Client: The target is an archaeal arsenate reductase: MTFVYLYHYNRCSKSRQALQFLSDQSVSFELIDYHASPPSVETICDLIARSNHEPIEFVRKSSDLEFKPSGTLTDIATFLYTNPQHLQRPIIDVGTHVIIARPLKLLAVIPRFSSMFTDQ

The starting binder is this nanobody: DVQLQESGGGLVQAGGSLRLSCAASGSISGIYVMGWWRQAPGKEREFVARIIRGVDTLLADSVKGRFTISIDSAENTLALQMNRLKPEDTAVYYCFALKDRWYWGQGTQVTVSS

Modelled complex:
């Protein structure tokens, strides 16, 4: 069984929707409270590397007044480690894939979830 | 910036083999991931394989056991060895690299006839 991680913030409605979806589908997962326990720089780099999202997509736009992070993957990950409130959520990690589930249906690219988002 | 140049595509009969290459040039220091995606006509892009920090490999289930990904660090060249090819492997294969952002090659056509 592939272990699933949900990077979650309870005050975010999309994060709660992902939590509800995983629970409704009886998916076994570990919830990561990334505000309380920020992922390391290496972990963030590995999350981005296992996604098909641009590194900048991991930074919440509403948190950027005039700041637009640039630089290496490590620079972006360092920004997010030191400023975990700016990490985009929810993030669902199934080992082989990492998805920013905005919207939730992006999970359909993961084979174990594809049938759950209708084949029409 | 990073420039990616694919080569090695072509026409092959089912059961055959091809080796794709991707040469990286430009500001290549700090590349974290290299790999391959493919896109068949009228279909969404599909992950094929990647290598993280030059050593940590992952292949899609559909190609596991048939494809091998490797990197020649001396030449900054990524390779995809494709064995026991099937018609469903027909696609444009795109090399990618992750550094500050994702960089993509122009793609190379692989066609597997039945």
């Amino acid at each position: 069984m592939t272990f699933v991680y949900l990077y979650h913030y309870n005050r975010c409605s999309k994060s709660r929707q992902a939590l509800q979806f995983l629970s409704d589908q009886s998916v076994s997962f570990e919830l990561i409270d990334y505000h309380a326990s920020p992922p390391s720089v290496e972990t963030i780099c590995d999350l981005i590397a296992r996604s098909n999202h641009e590194p900048i997509e991991f930074v919440r736009k509403s948190s950027d007044l005039e700041f637009k992070p640039s630089g290496t993957l490590t620079d972006i990950a360092t920004f997010l480690y030191t400023n975990p409130q700016h990490l985009q959520r929810p993030i669902i990690d199934v080992g082989t894939h990492v998805i920013i589930a905005r919207p939730l249906k992006l999970l359909a690219v993961i084979p174990r979830f594809s049938s759950m988002f209708t084949d029409q | 910036d990073v420039q990616l140049q694919e080569s090695g595509g072509g026409l092959v009969q089912a059961g055959g083999s091809l080796r794709l290459s991707c040469a990286a040039s430009g500001s290549i220091s700090g590349i974290y991931v290299m790999g391959w995606w493919r896109q068949a006509p009228g279909k969404e892009r599909e992950f094929v394989a990647r290598i993280i920090r030059g050593v940590d490999t992952l292949l899609a289930d559909s190609v596991k056991g048939r494809f091998t990904i490797s990197i020649d660090s001396a030449e900054n060249t990524l390779a995809l060895q494709m064995n026991r090819l099937k018609p469903e492997d027909t696609a444009v294969y795109y090399c990618f690299a992750l550094k500050d952002r994702w960089y993509w090659g122009q793609g190379t056509q692989v066609t597997v006839s039945s």

Which part of the target are we looking at?

Consultant: A largely helical patch. Target residues V41, E42, C45, D46, I48, A49, R50, P55, L73 and T74 lie in helices, while T2, S51, N52, H53, E54, G71 and T72 lie in loops. Numbering runs sequentially along each chain, without an antibody scheme. All structures and binding outcomes here are computer predictions, not measurements.

Client: Taking the starting nanobody as the template, what does R101E in CDR3 do?

Consultant: Predicted affinity decreases. The mutation reverses a positive charge, but neither template nor mutant is placed reliably on the target, so no contact explains the loss.

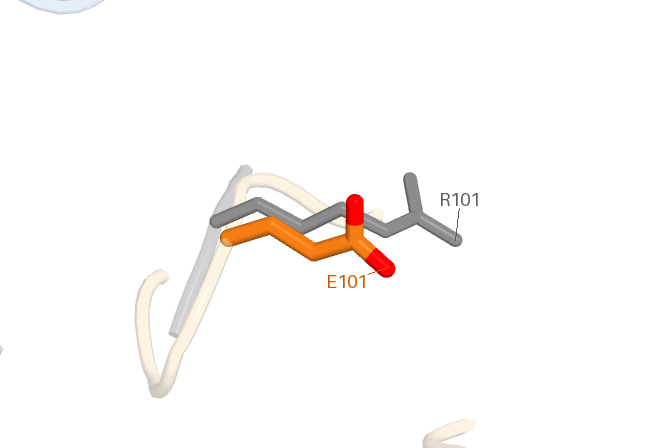
R101E, old binder overlaid on the new pose, with the old side chain gray and the new orange; target residues, otherwise blue, are too distant to appear. Only one of the repeated predictions is pictured each time, with dashes for its possible hydrogen bonds; some don't hold up in repeat predictions, and the text doesn't count them.

Client: What about L98W with W102H, both in CDR3?

Consultant: This pair lowers predicted affinity. One position gains a bulky ring and the other gets a smaller, more polar one. The pose stays uncertain, and their effects can't be separated.

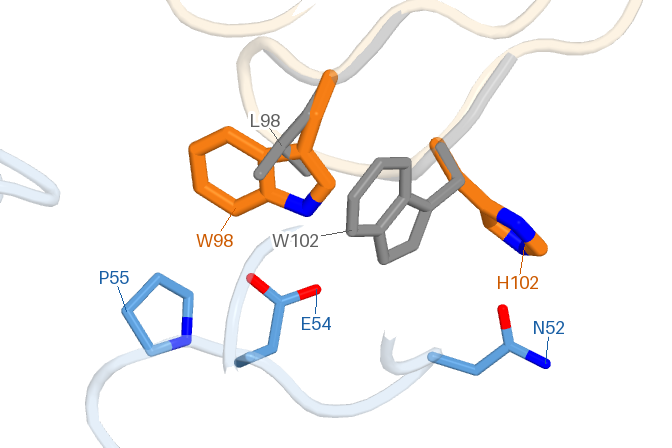
L98W and W102H with target N52, E54 and P55, old binder overlaid on the new pose.

Client: And R101W?

Consultant: Again predicted affinity decreases. An aromatic ring, like the acid, fares worse than arginine, with no dependable structure to say why.

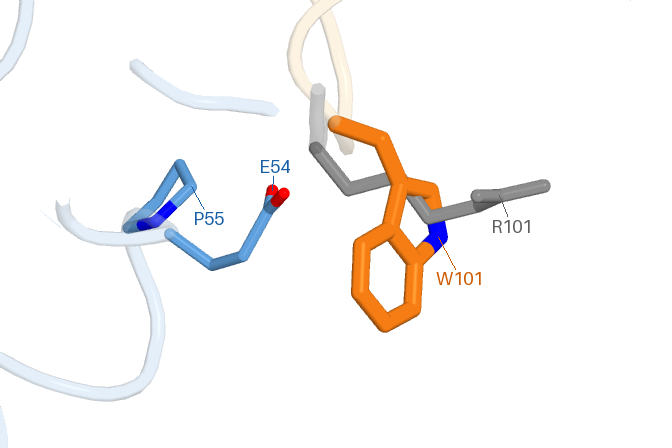
R101W with target E54 and P55.

Client: How does W102V fare?

Consultant: Predicted affinity falls. Valine keeps this CDR3 position hydrophobic with much less bulk, but how the mutant docks is unresolved.

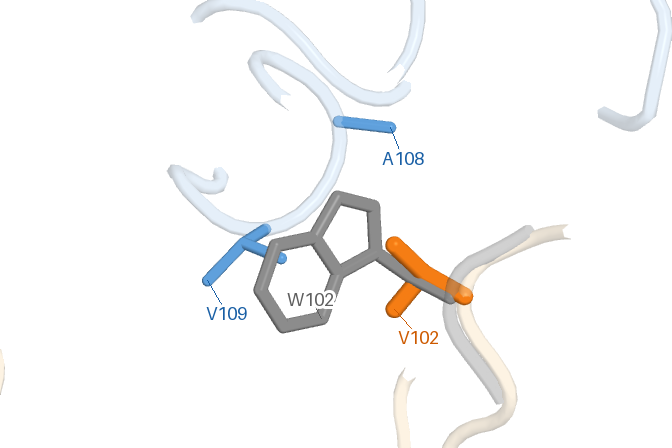
W102V with target A108 and V109, old binder overlaid on the new pose.

Client: Suppose we combine Y32F in CDR1 with R53K in CDR2.

Consultant: Predicted affinity is about the same, so the template stays. This mutant does have a defined pose: binder F32 rests against target C45, L73 and T74, and binder K53 forms a salt bridge with target E42. Both mutations are conservative, keeping a ring and a positive charge, which may be why little changes.

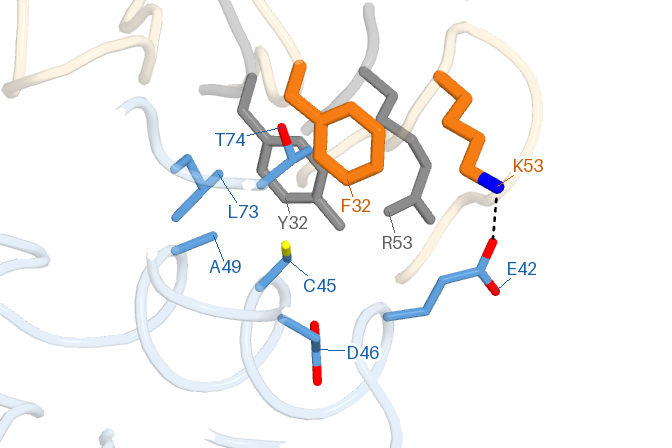
Y32F and R53K with target E42, C45, D46, A49, L73 and T74.

Client: What does K99D do in CDR3?

Consultant: It decreases predicted affinity. A short acid replaces a long basic side chain, but without a trustworthy pose I can't point to a particular repulsion.

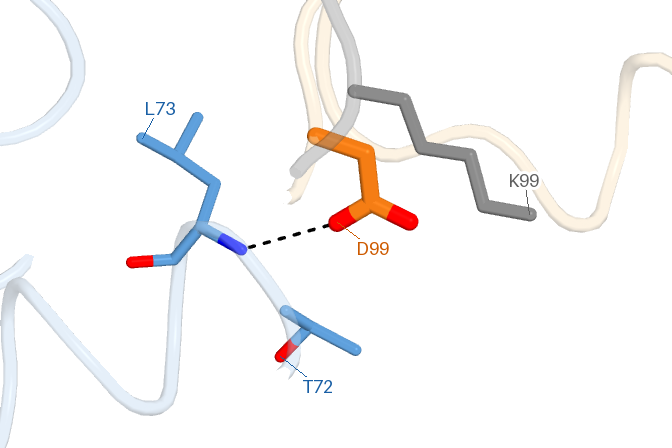
K99D with target T72 and L73.

Client: And W102I?

Consultant: Predicted affinity drops, and the placement is uncertain. Together with valine, this suggests that a smaller, branched hydrophobe is not what position 102 needs.

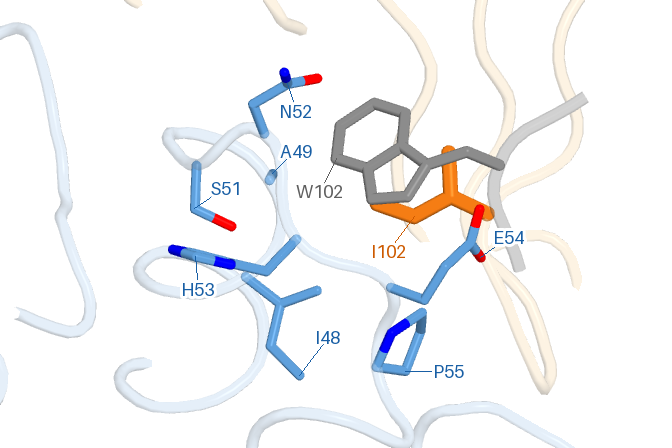
W102I with target I48, A49 and S51 through P55.

Client: What happens with L98T?

Consultant: The mutant loses predicted affinity. Threonine is shorter and more polar than leucine, so lost hydrophobic surface is a possible cause, though no reliable contacts confirm it.

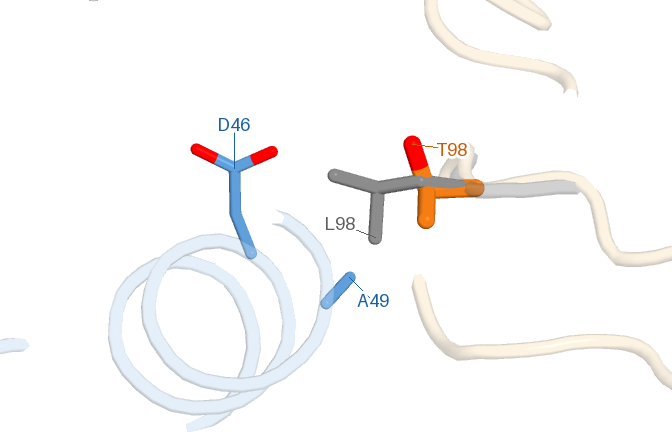
L98T with target D46 and A49, old binder overlaid on the new pose.

Client: How about Y32F with L98V?

Consultant: Together they decrease predicted affinity. CDR1 loses a hydroxyl and a CDR3 side chain shortens. The binding geometry is unclear, and neither mutation appears alone to take the blame.

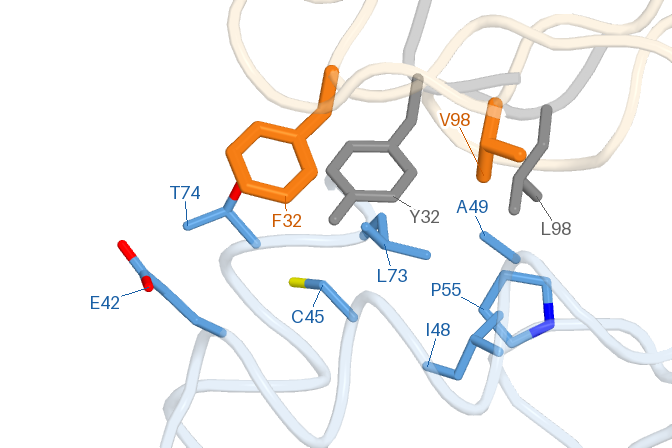
Y32F and L98V with target E42, C45, I48, A49, P55, L73 and T74.

Client: And V33Y in CDR1 with L98Y?

Consultant: Predicted affinity goes down. Two aliphatic side chains become large rings, which might be hard to accommodate, but the pose is too doubtful to tell.

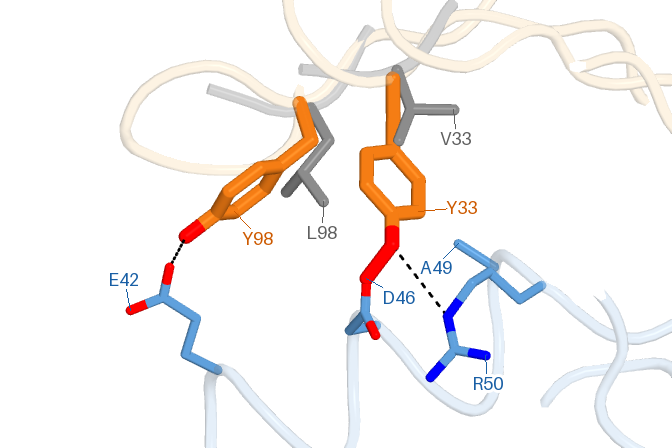
V33Y and L98Y with target E42, D46, A49 and R50, old binder overlaid on the new pose.

Client: What about R50N and L58Y in the binder's CDR2?

Consultant: Predicted affinity is essentially unchanged. Neither new side chain keeps a consistent contact with the target, which fits the lack of gain. The starting nanobody remains the template.

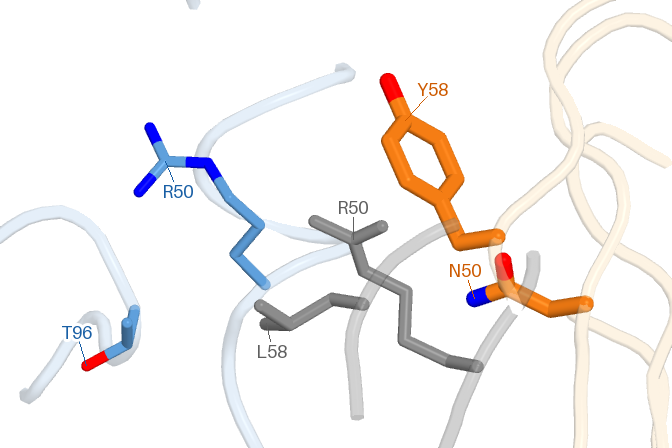
Binder mutations R50N and L58Y with target R50 and T96.

Client: What does W102K do?

Consultant: Predicted affinity increases greatly, and this mutant becomes the template. Where the tryptophan version has no settled pose, binder K102 hydrogen-bonds to the backbone of target I48, S51 and H53. It also lies against target I48 and E54, and its own backbone hydrogen-bonds to E54.

Here a target helix gives way to a loop, an arrangement that often leaves carbonyl oxygens exposed. Lysine's flexible chain and charged tip can reach several at once, so it probably caps the helix end. Valine and isoleucine side chains cannot donate hydrogen bonds, and the rigid rings of tryptophan and histidine lack such a tip.

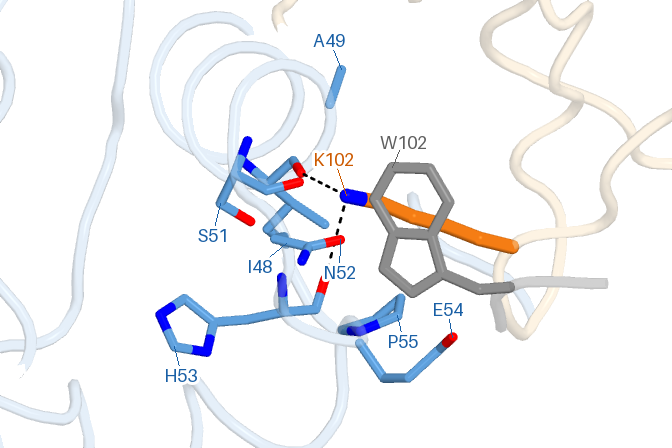
W102K with target I48, A49 and S51 through P55.

Client: On that template, how does V33D fare?

Consultant: There is a large decrease in predicted affinity. Binder V33 sits against target A49, whereas aspartate only grazes it, and a charge probably suits that nonpolar spot poorly. Elsewhere, binder F47 loses its packing with target R50, binder K102 its packing with target I48, and binder D61 its hydrogen bond to target T2. The R50 residues of the two chains also come together, positive against positive.

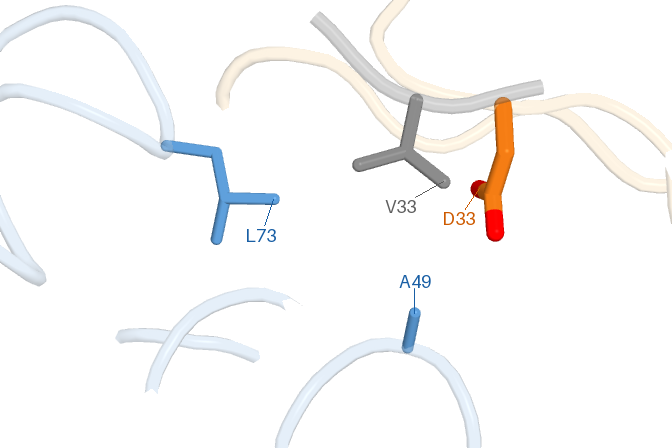
V33D with target A49 and L73.

Client: And D100N with R101N in CDR3?

Consultant: Predicted affinity decreases sharply. Before and after, both positions only skim the target around P55, so their own contacts explain little. Removing the two charges may alter the loop's shape: binder K102 stops packing against target E54, and binder R50 approaches the like charge of target R50. A new contact between binder F47 and target T96 evidently doesn't compensate.

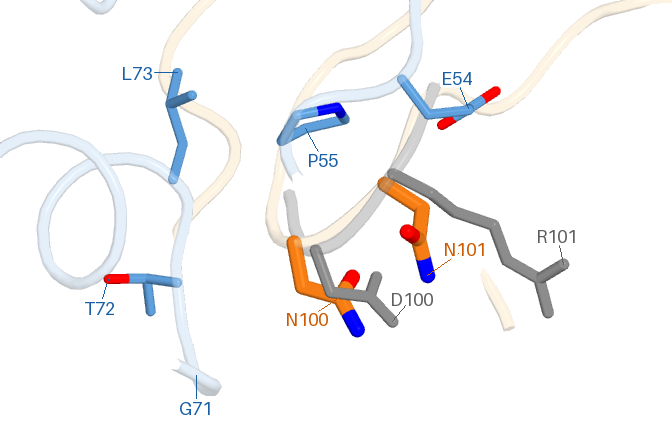
D100N and R101N with target E54, P55, G71, T72 and L73.

Client: What about K99L?

Consultant: It brings a large increase in predicted affinity and joins W102K in the template. The contacts don't readily explain this. Binder K99 makes a backbone-to-backbone hydrogen bond with target L73, while L99 merely brushes target P55, T72 and L73. Binder R50 gains packing against target A49, and the bond from binder D61 to target T2 disappears. Perhaps an uncharged side chain suits this fairly nonpolar edge better than lysine or aspartate.

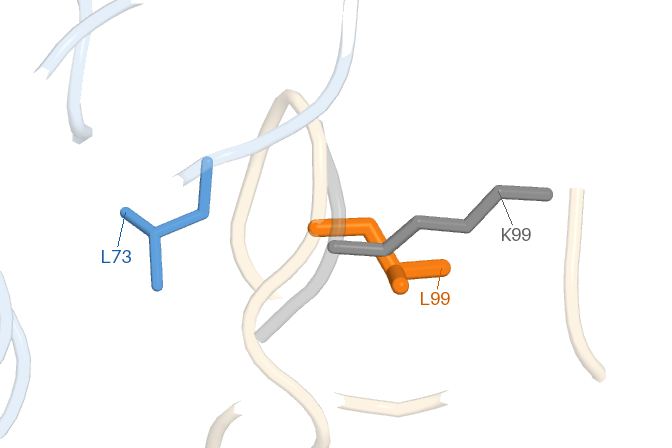
K99L with target L73.

Client: How do L58G in CDR2 and L98I in CDR3 do together?

Consultant: Predicted affinity increases, and both are carried into the template. Glycine gives up the contact that binder L58 makes with target R50. Binder I98 nestles against target I48, A49, P55 and L73, just as leucine does. Isoleucine may fit that hydrophobic patch better, or trimming position 58 may let the binder settle, but neither mutation can be credited alone.

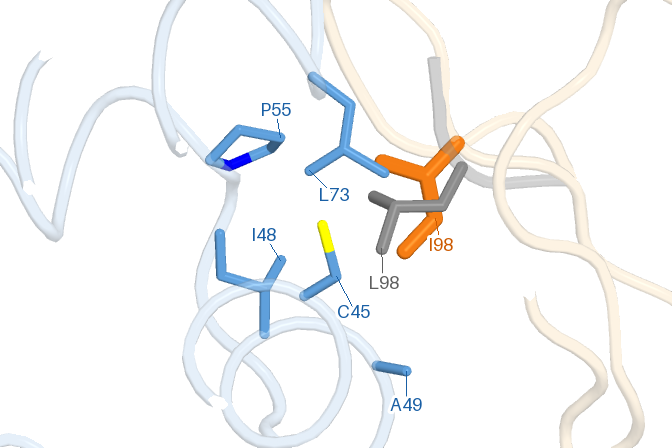
L98I with target C45, I48, A49, P55 and L73.

Client: What happens with Y32S?

Consultant: Predicted affinity holds about level, so the template keeps tyrosine. Its ring covers target C45, L73 and T74, whereas serine hydrogen-bonds to T74. The polar bond may roughly offset the lost packing.

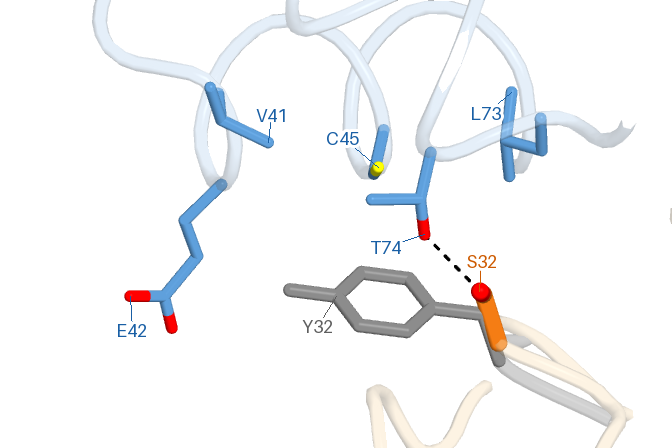
Y32S with target V41, E42, C45, L73 and T74.

Client: Which design comes out best overall?

Consultant: The one carrying L58G, L98I, K99L and W102K. Its predicted affinity is far above the starting nanobody's, and its interface is modelled with confidence.

Its sequence is: DVQLQESGGGLVQAGGSLRLSCAASGSISGIYVMGWWRQAPGKEREFVARIIRGVDTGLADSVKGRFTISIDSAENTLALQMNRLKPEDTAVYYCFAILDRKYWGQGTQVTVSS

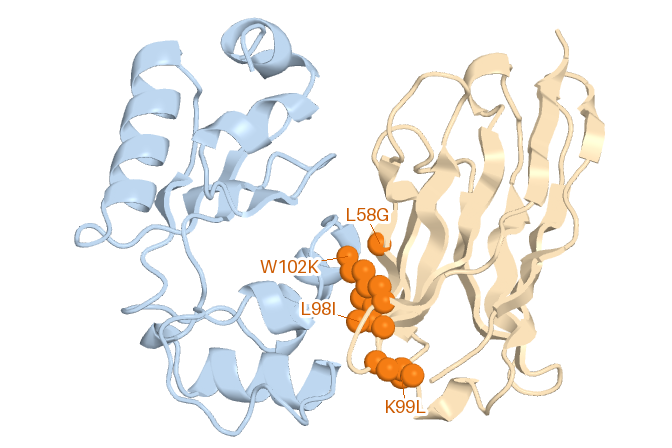
The whole final complex, target pale blue and binder pale orange, with side chains that differ from the start as orange spheres.

Client: So what does this target want from a binder?

Consultant: Most clearly, the predictions favor lysine at binder position 102, bonding to the target backbone at I48, S51 and H53. Nearby they favor an aliphatic residue such as isoleucine at 98, over target I48, A49, P55 and L73, and leucine at 99, whose backbone bonds to target L73 in the final model. Position 33 seems to suit a small hydrophobe, with valine ending up against target L73.

Around that core, binder R50 and R53 form salt bridges with target D46 and E42 respectively, while binder I52 touches target D46 and binder F96 touches target A49. The framework contributes too: W37 hydrogen-bonds to the backbone of target A49 and, with F47, leans on target R50. Binder position 32 accepts either ring packing or a small hydrogen-bonding residue, and 58 can do without a side chain, at least alongside I98.

The predictions argue against aspartate at 33 or 99, threonine at 98, valine or isoleucine at 102, and glutamate or tryptophan at 101. They also disfavor neutralizing binder D100 and R101 together, even though that pair hardly contacts the target.